# Designing a nanobody against a SiaC family protein

The target is a SiaC family regulatory phosphoprotein domain-containing protein from unclassified Bacteroidota, possibly a single domain of it: MNAQIIEPTIQTPYICFDPHNNKFEISGKSLPEDADEFYKPLIKWLENYKKNPNKETNFNIKLDYYNTSSARYINTIIKVLANLSLTHKVKIFWYYREIDEDMQLMGEGYSESTGVDFELVEI

The starting binder is a 121-residue nanobody: QVQLVESGGGLVQAGDSLRLSCAASGLNMRYYSLGWFRQAPGREREFVASIFGTGSTTYGTDSVKGRFAISRDNAKNTMYLQMNSLKPEDTAVYYCAADHIISLSDDADYWGQGTQVTVSS

Modelled complex:
């Protein structure tokens, strides 16, 4: 399965979905003008990845900031990974800056609500 | 199971104040955004205000910011909307909503049944 790599912009995050190198990352800022256009292909990629996934998926979410429309898609990505975790080993690394109490609470809430193996990483 | 129950609506005159309450059950308010939407007859549902578990608040329009104040009481698992200087254009059904994101949108996971606020001139 081909890697999905998108370079960051001032409005969109870096994306690296690379099964061969076992690297999965969303990082930066997510303020897309059209969140549907940016994220729907990524959701489709992940749904296809679930058909023949790696034995272990380590997924890094390192977002400095994201808007409401992006948050719906971050929710969906976490739900796709939670579904994958029912059959394969999945670990989500959720990064937050020490001063960003909102981001920390979001990660804690996702860990509690999904039961997926979350590691909350202070930066 | 999550339930959101609004109260505090009613009929008031322009310039009056009201306080709406949203009692939440079946969720830990710490991890949720809670807030208010309103819908007047023939109009689309409109975001009014929200508050996240940290106390961070967001308001929809400039007209609302100066007159409405959102707050929460984690001990009572209840969120409030203090509405001051009410105007006839504030007449609407007010809905409490909750979602597991920092900000609240009109596709939120949980909704109350609504409480009517009517402001007469």
């Amino acid at each position: 399965m081909n890697a999905q790599i998108i370079e960051p912009t001032i409005q969109t995050p870096y994306i690296c979905f690379d099964p061969h190198n076992n690297k999965f990352e969303i990082s930066g800022k997510s303020l897309p003008e059209d969140a549907d256009e940016f994220y729907k292909p990524l959701i489709k990629w992940l749904e296809n990845y679930k058909k023949n996934p790696n034995k272990e998926t380590n997924f890094n979410i390192k977002l400095d900031y994201y808007n409401t429309s992006s948050a719906r898609y971050i929710n969906t990505i976490i739900k796709v990974l939670a579904n994958l975790s029912l059959t394969h080993k999945v670990k989500i690394f959720w990064y937050y800056r020490e001063i960003d109490e909102d981001m920390q609470l979001m990660g804690e809430g996702y860990s509690e609500s999904t039961g997926v193996d979350f590691e909350l990483v202070e930066i | 199971q999550v339930q959101l129950v609004e109260s505090g609506g009613g009929l008031v005159q322009a310039g009056d104040s009201l306080r709406l309450s949203c009692a939440a059950s079946g969720l830990n308010m710490r991890y949720y955004s809670l807030g208010w939407f309103r819908q007047a007859p023939g109009r689309e549902r409109e975001f009014v205000a929200s508050i996240f578990g940290t106390g961070s608040t967001t308001y929809g329009t400039d007209s609302v910011k100066g007159r409405f104040a959102i707050s929460r009481d984690n001990a009572k698992n209840t969120m409030y909307l203090q509405m001051n200087s009410l105007k006839p254009e504030d007449t609407a059904v007010y809905y409490c909503a909750a979602d597991h994101i920092i900000s609240l949108s009109d596709d939120a996971d949980y909704w109350g049944q609504g409480t009517q606020v009517t402001v007469s001139s």

The site is largely helical. Target Leu105, Met106 and Tyr110 offer hydrophobic surface, alongside acidic Asp102, Glu108 and Glu112, while another helical stretch presents Thr68, Ala71 and Arg72. The nanobody reaches them with its binding loops, CDR1, CDR2 and CDR3. Numbering runs sequentially along each chain, without an antibody scheme.

All structures and binding effects here are computed, and none is measured. Each candidate adds mutations to the reference, the best binder so far.

## CDR2 and CDR3 across the site

Problem: What does S103E, in CDR3, do to the starting design?

Solution: Predicted binding is essentially unchanged, so serine stays. Glutamate preserves the hydrogen bond to target Thr68 and also rests against that residue, but the added contact brings no clear benefit.

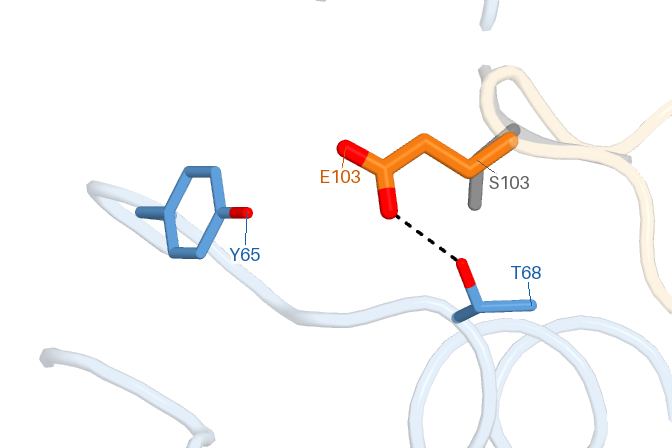
S103E near target Tyr65 and Thr68, with the old side chain gray, the new one orange and target residues blue. Throughout, dashed lines are the polar contacts of just the one model drawn; the discussion ignores those that don't recur across predictions.

Problem: How does S56R/I101V, spanning CDR2 and CDR3, fare?

Solution: It comes out ahead in the prediction and becomes the reference. Binder Arg56 lies against target Asp102, replacing serine's hydrogen bond with a salt bridge. Binder Val101 only grazes target Ala71, which isoleucine contacts more fully, and binder Ser103 loses its hydrogen bond. The charge pair plausibly drives the gain, but neither mutation is tested alone.

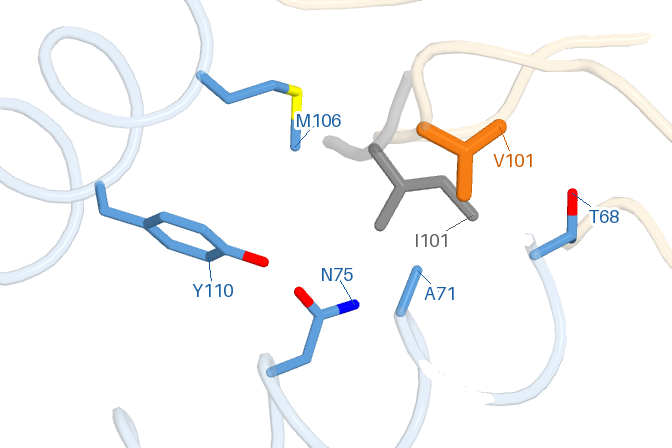
I101V among target Thr68, Ala71, Asn75, Met106 and Tyr110.

Problem: What happens when F52D/S105R puts charges into the same loops?

Solution: The pair is predicted to weaken binding. Binder Phe52 covers target Asp102, Leu105 and Met106; aspartate gives this up and sits near the negative Asp102. Binder Arg105 likewise meets the positive target Arg72. Lost packing and either repulsion could contribute.

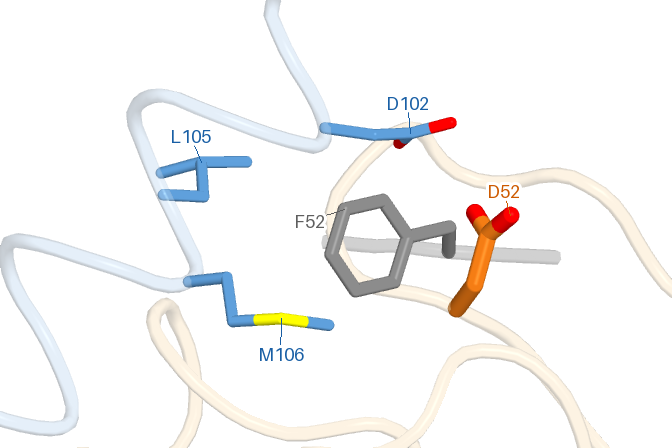
F52D beside target Asp102, Leu105 and Met106.

## Around target Leu105

Problem: What is the effect of Y31L in CDR1?

Solution: The calculation disfavors it. Leucine still touches target Glu108, Gly109 and Glu112, but lacks tyrosine's contact with Leu105 and its hydrogen bond to Glu112. The ring's reach and hydroxyl probably suit this partly oily, partly acidic surface.

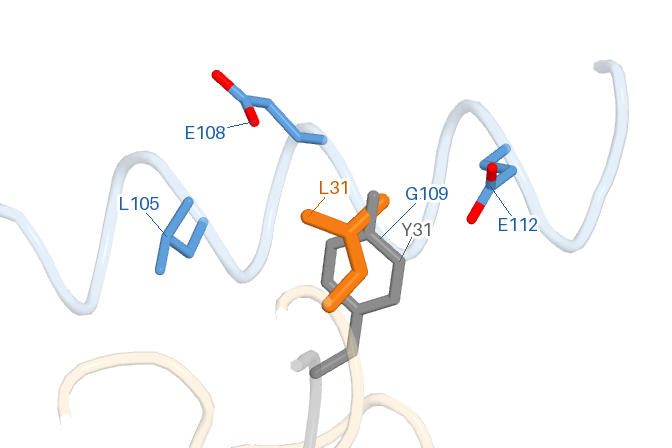
Y31L with target Leu105, Glu108, Gly109 and Glu112.

Problem: T54V swaps a CDR2 hydroxyl for a methyl group. How does it compare?

Solution: It comes out behind in the prediction. Threonine hydrogen-bonds to target Asp102 and nestles against Glu101, Asp102 and Leu105, whereas valine retains only Glu101. Since the side chains are similar in shape, the hydroxyl likely anchors the loop.

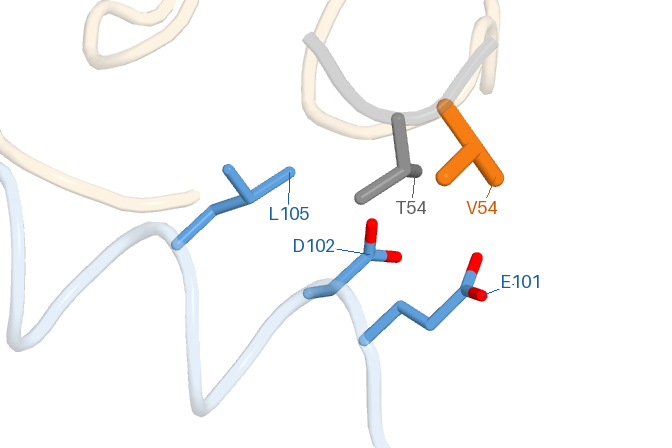
T54V near target Glu101, Asp102 and Leu105.

## Along target Glu108 to Tyr110

Problem: What follows from H100L/S105T in CDR3?

Solution: The calculation finds little difference, and the reference stands. Binder Leu100 trades histidine's packing against target Met106 and Tyr110 for contact with Gly109 and a backbone hydrogen bond to Tyr110. Binder Thr105 settles against target Thr68. This result alone cannot separate their effects.

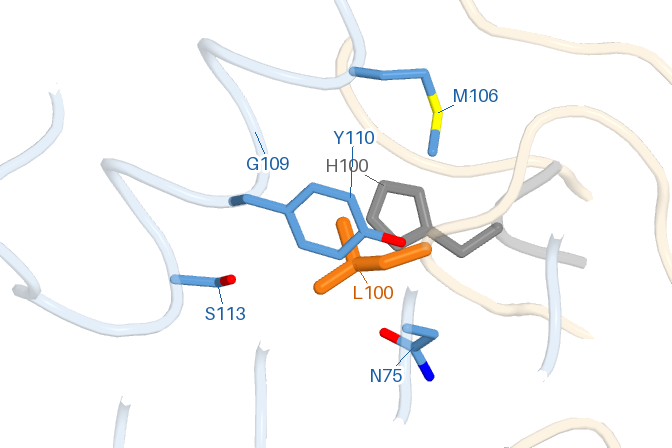
H100L with target Asn75, Met106, Gly109, Tyr110 and Ser113.

Problem: How does R30F, in CDR1, change the picture?

Solution: It is computed to be roughly neutral and is not kept. Phenylalanine maintains contact with target Leu105 but forfeits the salt bridge to Glu108, suggesting that this charge pair is dispensable.

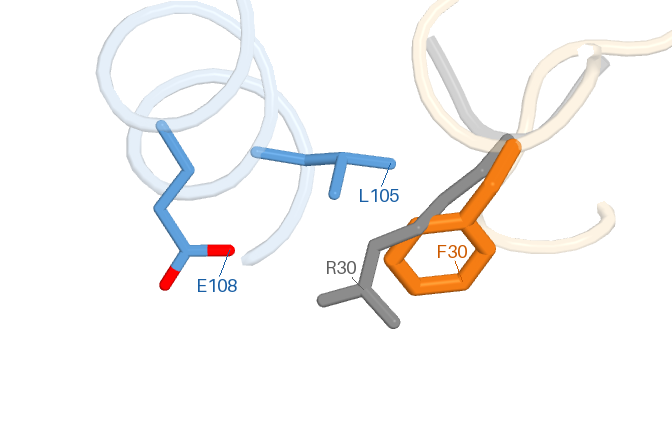
R30F beside target Leu105 and Glu108.

Problem: What does H100L do by itself?

Solution: It is predicted to strengthen binding and joins the reference. Leucine fits against target Met106, Gly109 and Tyr110, with backbone hydrogen bonds to Asn75 and Tyr110. Nearby, binder Val101 gains contact with target Asn75, and binder Ile102 with target Tyr66. An aliphatic side chain seems to seat the loop better, a benefit that S105T apparently offsets in the earlier pair.

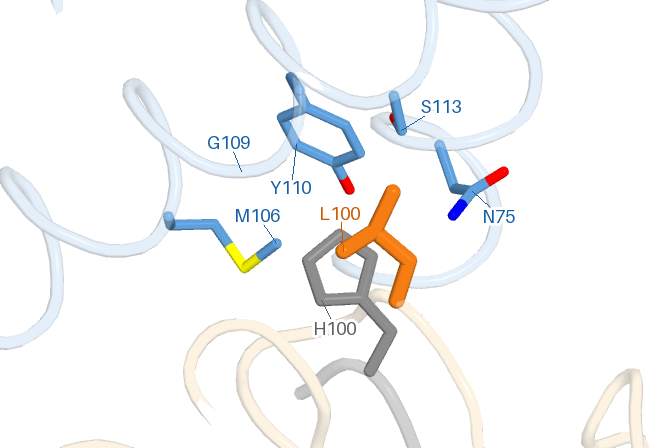
H100L among target Asn75, Met106, Gly109, Tyr110 and Ser113.

## CDR3 near target Tyr66 and Arg72

Problem: What comes of introducing proline with I102P?

Solution: The mutation is computed to be unfavorable. Proline keeps isoleucine's contacts with target Tyr66 and Met106 but not Asp102. Binder Leu100 also loses its hydrogen bond to target Asn75 and its contact with Met106, so proline's constrained backbone may disturb the loop.

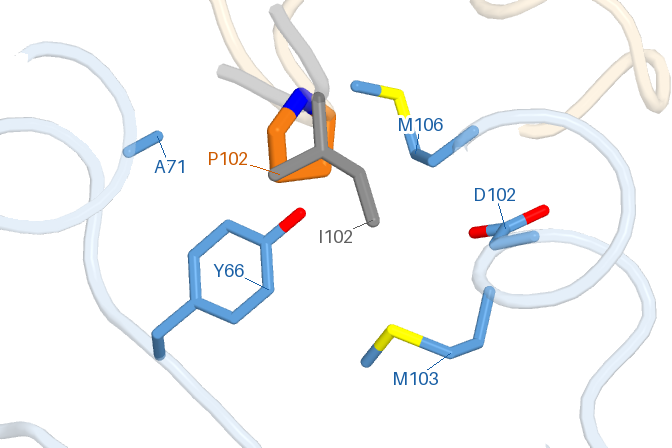
I102P with target Tyr66, Ala71, Asp102, Met103 and Met106.

Problem: How does the CDR3 combination I102P/D106S fare?

Solution: It is predicted to diminish binding. Binder position 106 has no stable target contact as either aspartate or serine. Proline now touches only target Met106, and binder Leu100 suffers the same losses as before. Proline is the likely cause, given its result alone.

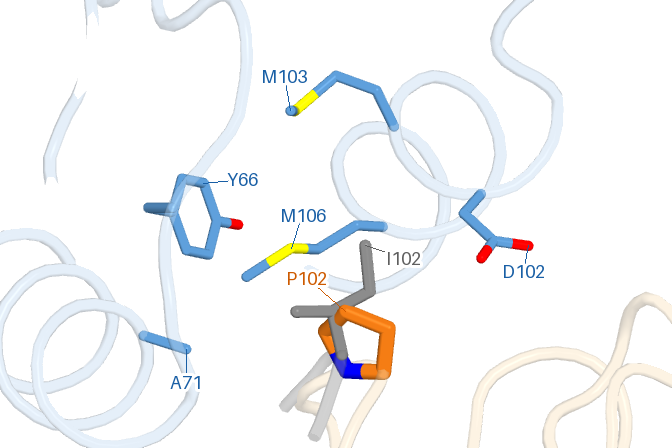
I102P near target Tyr66, Ala71, Asp102, Met103 and Met106.

Problem: D107Q removes a negative charge from CDR3. What is the result?

Solution: The calculation favors it, making this candidate the reference. Glutamine still leans on target Arg72, although aspartate's salt bridge to it disappears. The contacts do not explain the gain.

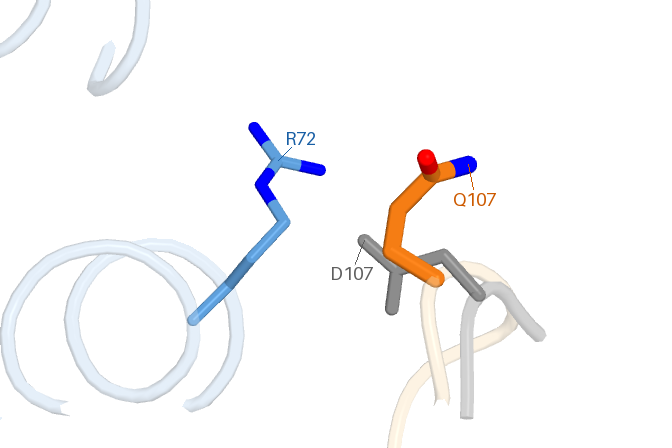
D107Q beside target Arg72.

## CDR2 facing target Asp102

Problem: What happens with the adjacent mutations F52P/G53D?

Solution: The candidate falls far behind in the prediction, with no reliable placement on the target, so its contacts cannot be read. Losing the aromatic ring over target Leu105 and Met106, reshaping the backbone and adding an acid near an acidic surface are all possible causes.

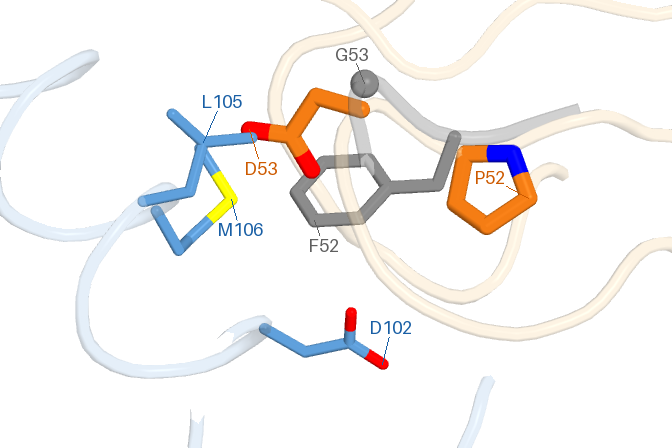
F52P/G53D laid onto the reference's pose, with target Asp102, Leu105 and Met106.

## CDR3 from target Thr68 to Tyr110

Problem: S103T adds one methyl group. How does the design respond?

Solution: Binding is predicted to weaken greatly. Threonine stays against target Thr68 but loses the hydrogen bond that serine makes in the current reference, and binder Ile102 parts from target Tyr66. Since unbranched glutamate is tolerated in the starting design, branching near the backbone may be the difficulty.

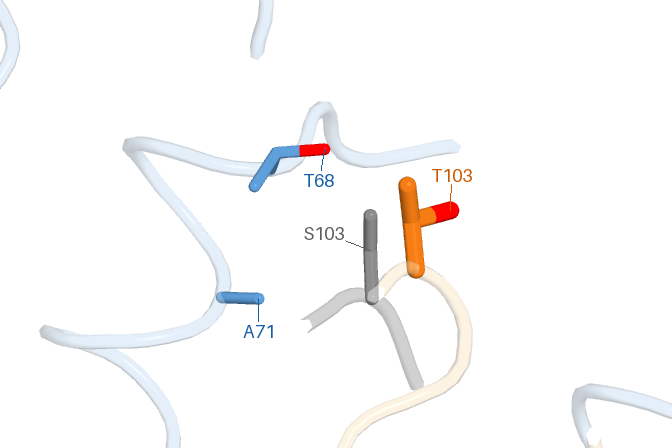
S103T near target Thr68 and Ala71.

Problem: What does an aromatic ring do, introduced by L100Y?

Solution: It is disfavored by the calculation. Tyrosine contacts target Met106, Gly109 and Tyr110 and hydrogen-bonds to the target backbone, but the bond to Asn75 is lost. Binder Val101 and Ile102 also lose hold of target Asn75 and Tyr66, respectively, suggesting that the larger ring displaces its neighbors.

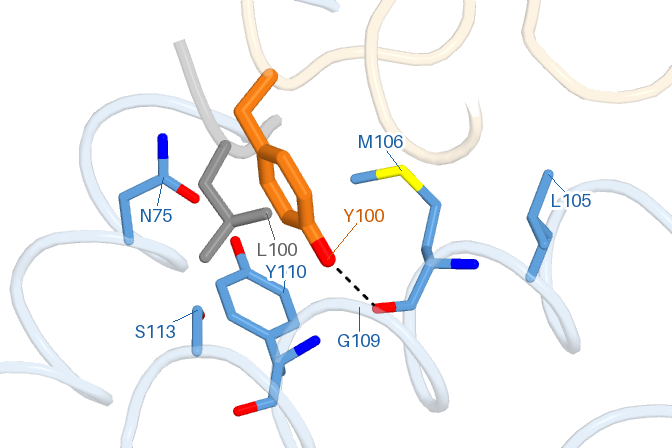
L100Y with target Asn75, Leu105, Met106, Gly109, Tyr110 and Ser113.

Problem: What does a charge do at that position, with L100E?

Solution: It is computed to be strongly unfavorable. Glutamate hydrogen-bonds to target Asn75 and pairs with Lys79, but abandons Met106 and Tyr110. Binder Asp109 meanwhile loses its own salt bridge to target Lys79. The new polar contacts apparently cannot repay the lost hydrophobic packing.

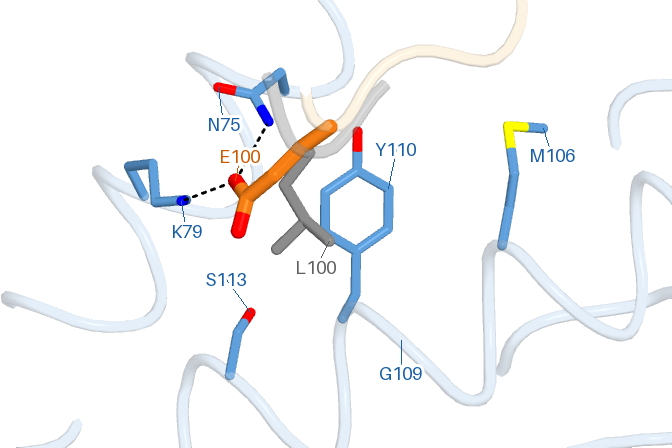
L100E with target Asn75, Lys79, Met106, Gly109, Tyr110 and Ser113.

## The whole interface

The best design carries S56R/H100L/I101V/D107Q and comes out far ahead of the start in the prediction, with a confidently modelled interface: QVQLVESGGGLVQAGDSLRLSCAASGLNMRYYSLGWFRQAPGREREFVASIFGTGRTTYGTDSVKGRFAISRDNAKNTMYLQMNSLKPEDTAVYYCAADLVISLSDQADYWGQGTQVTVSS

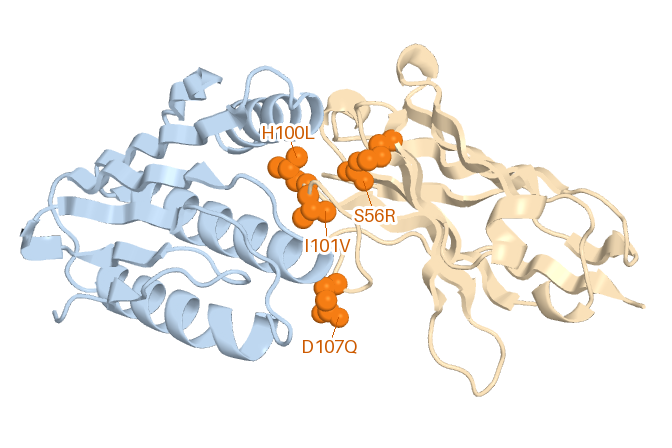
The final complex, with the target pale blue, the binder pale orange and side chains that differ from the start as orange spheres.

The predictions favor hydrophobic cover over target Leu105, Met106 and Tyr110, supplied by the binder's aromatic Tyr31 and Phe52 and aliphatic Leu100 and Ile102. Around that cover they favor small hydroxyl side chains, with binder Thr54 bonding to target Asp102 and binder Ser103 to target Thr68. Binder Arg56, favored together with Val101, complements target Asp102, while neutral Gln107 is preferred to aspartate beside target Arg72.

In the binder, the predictions argue against tyrosine or glutamate at 100, proline at 102 and threonine at 103, and against giving up the ring at 31 or the hydroxyl at 54. Both combinations that replace Phe52 are disfavored too. They give no reason to pursue a salt bridge at the expense of hydrophobic fit.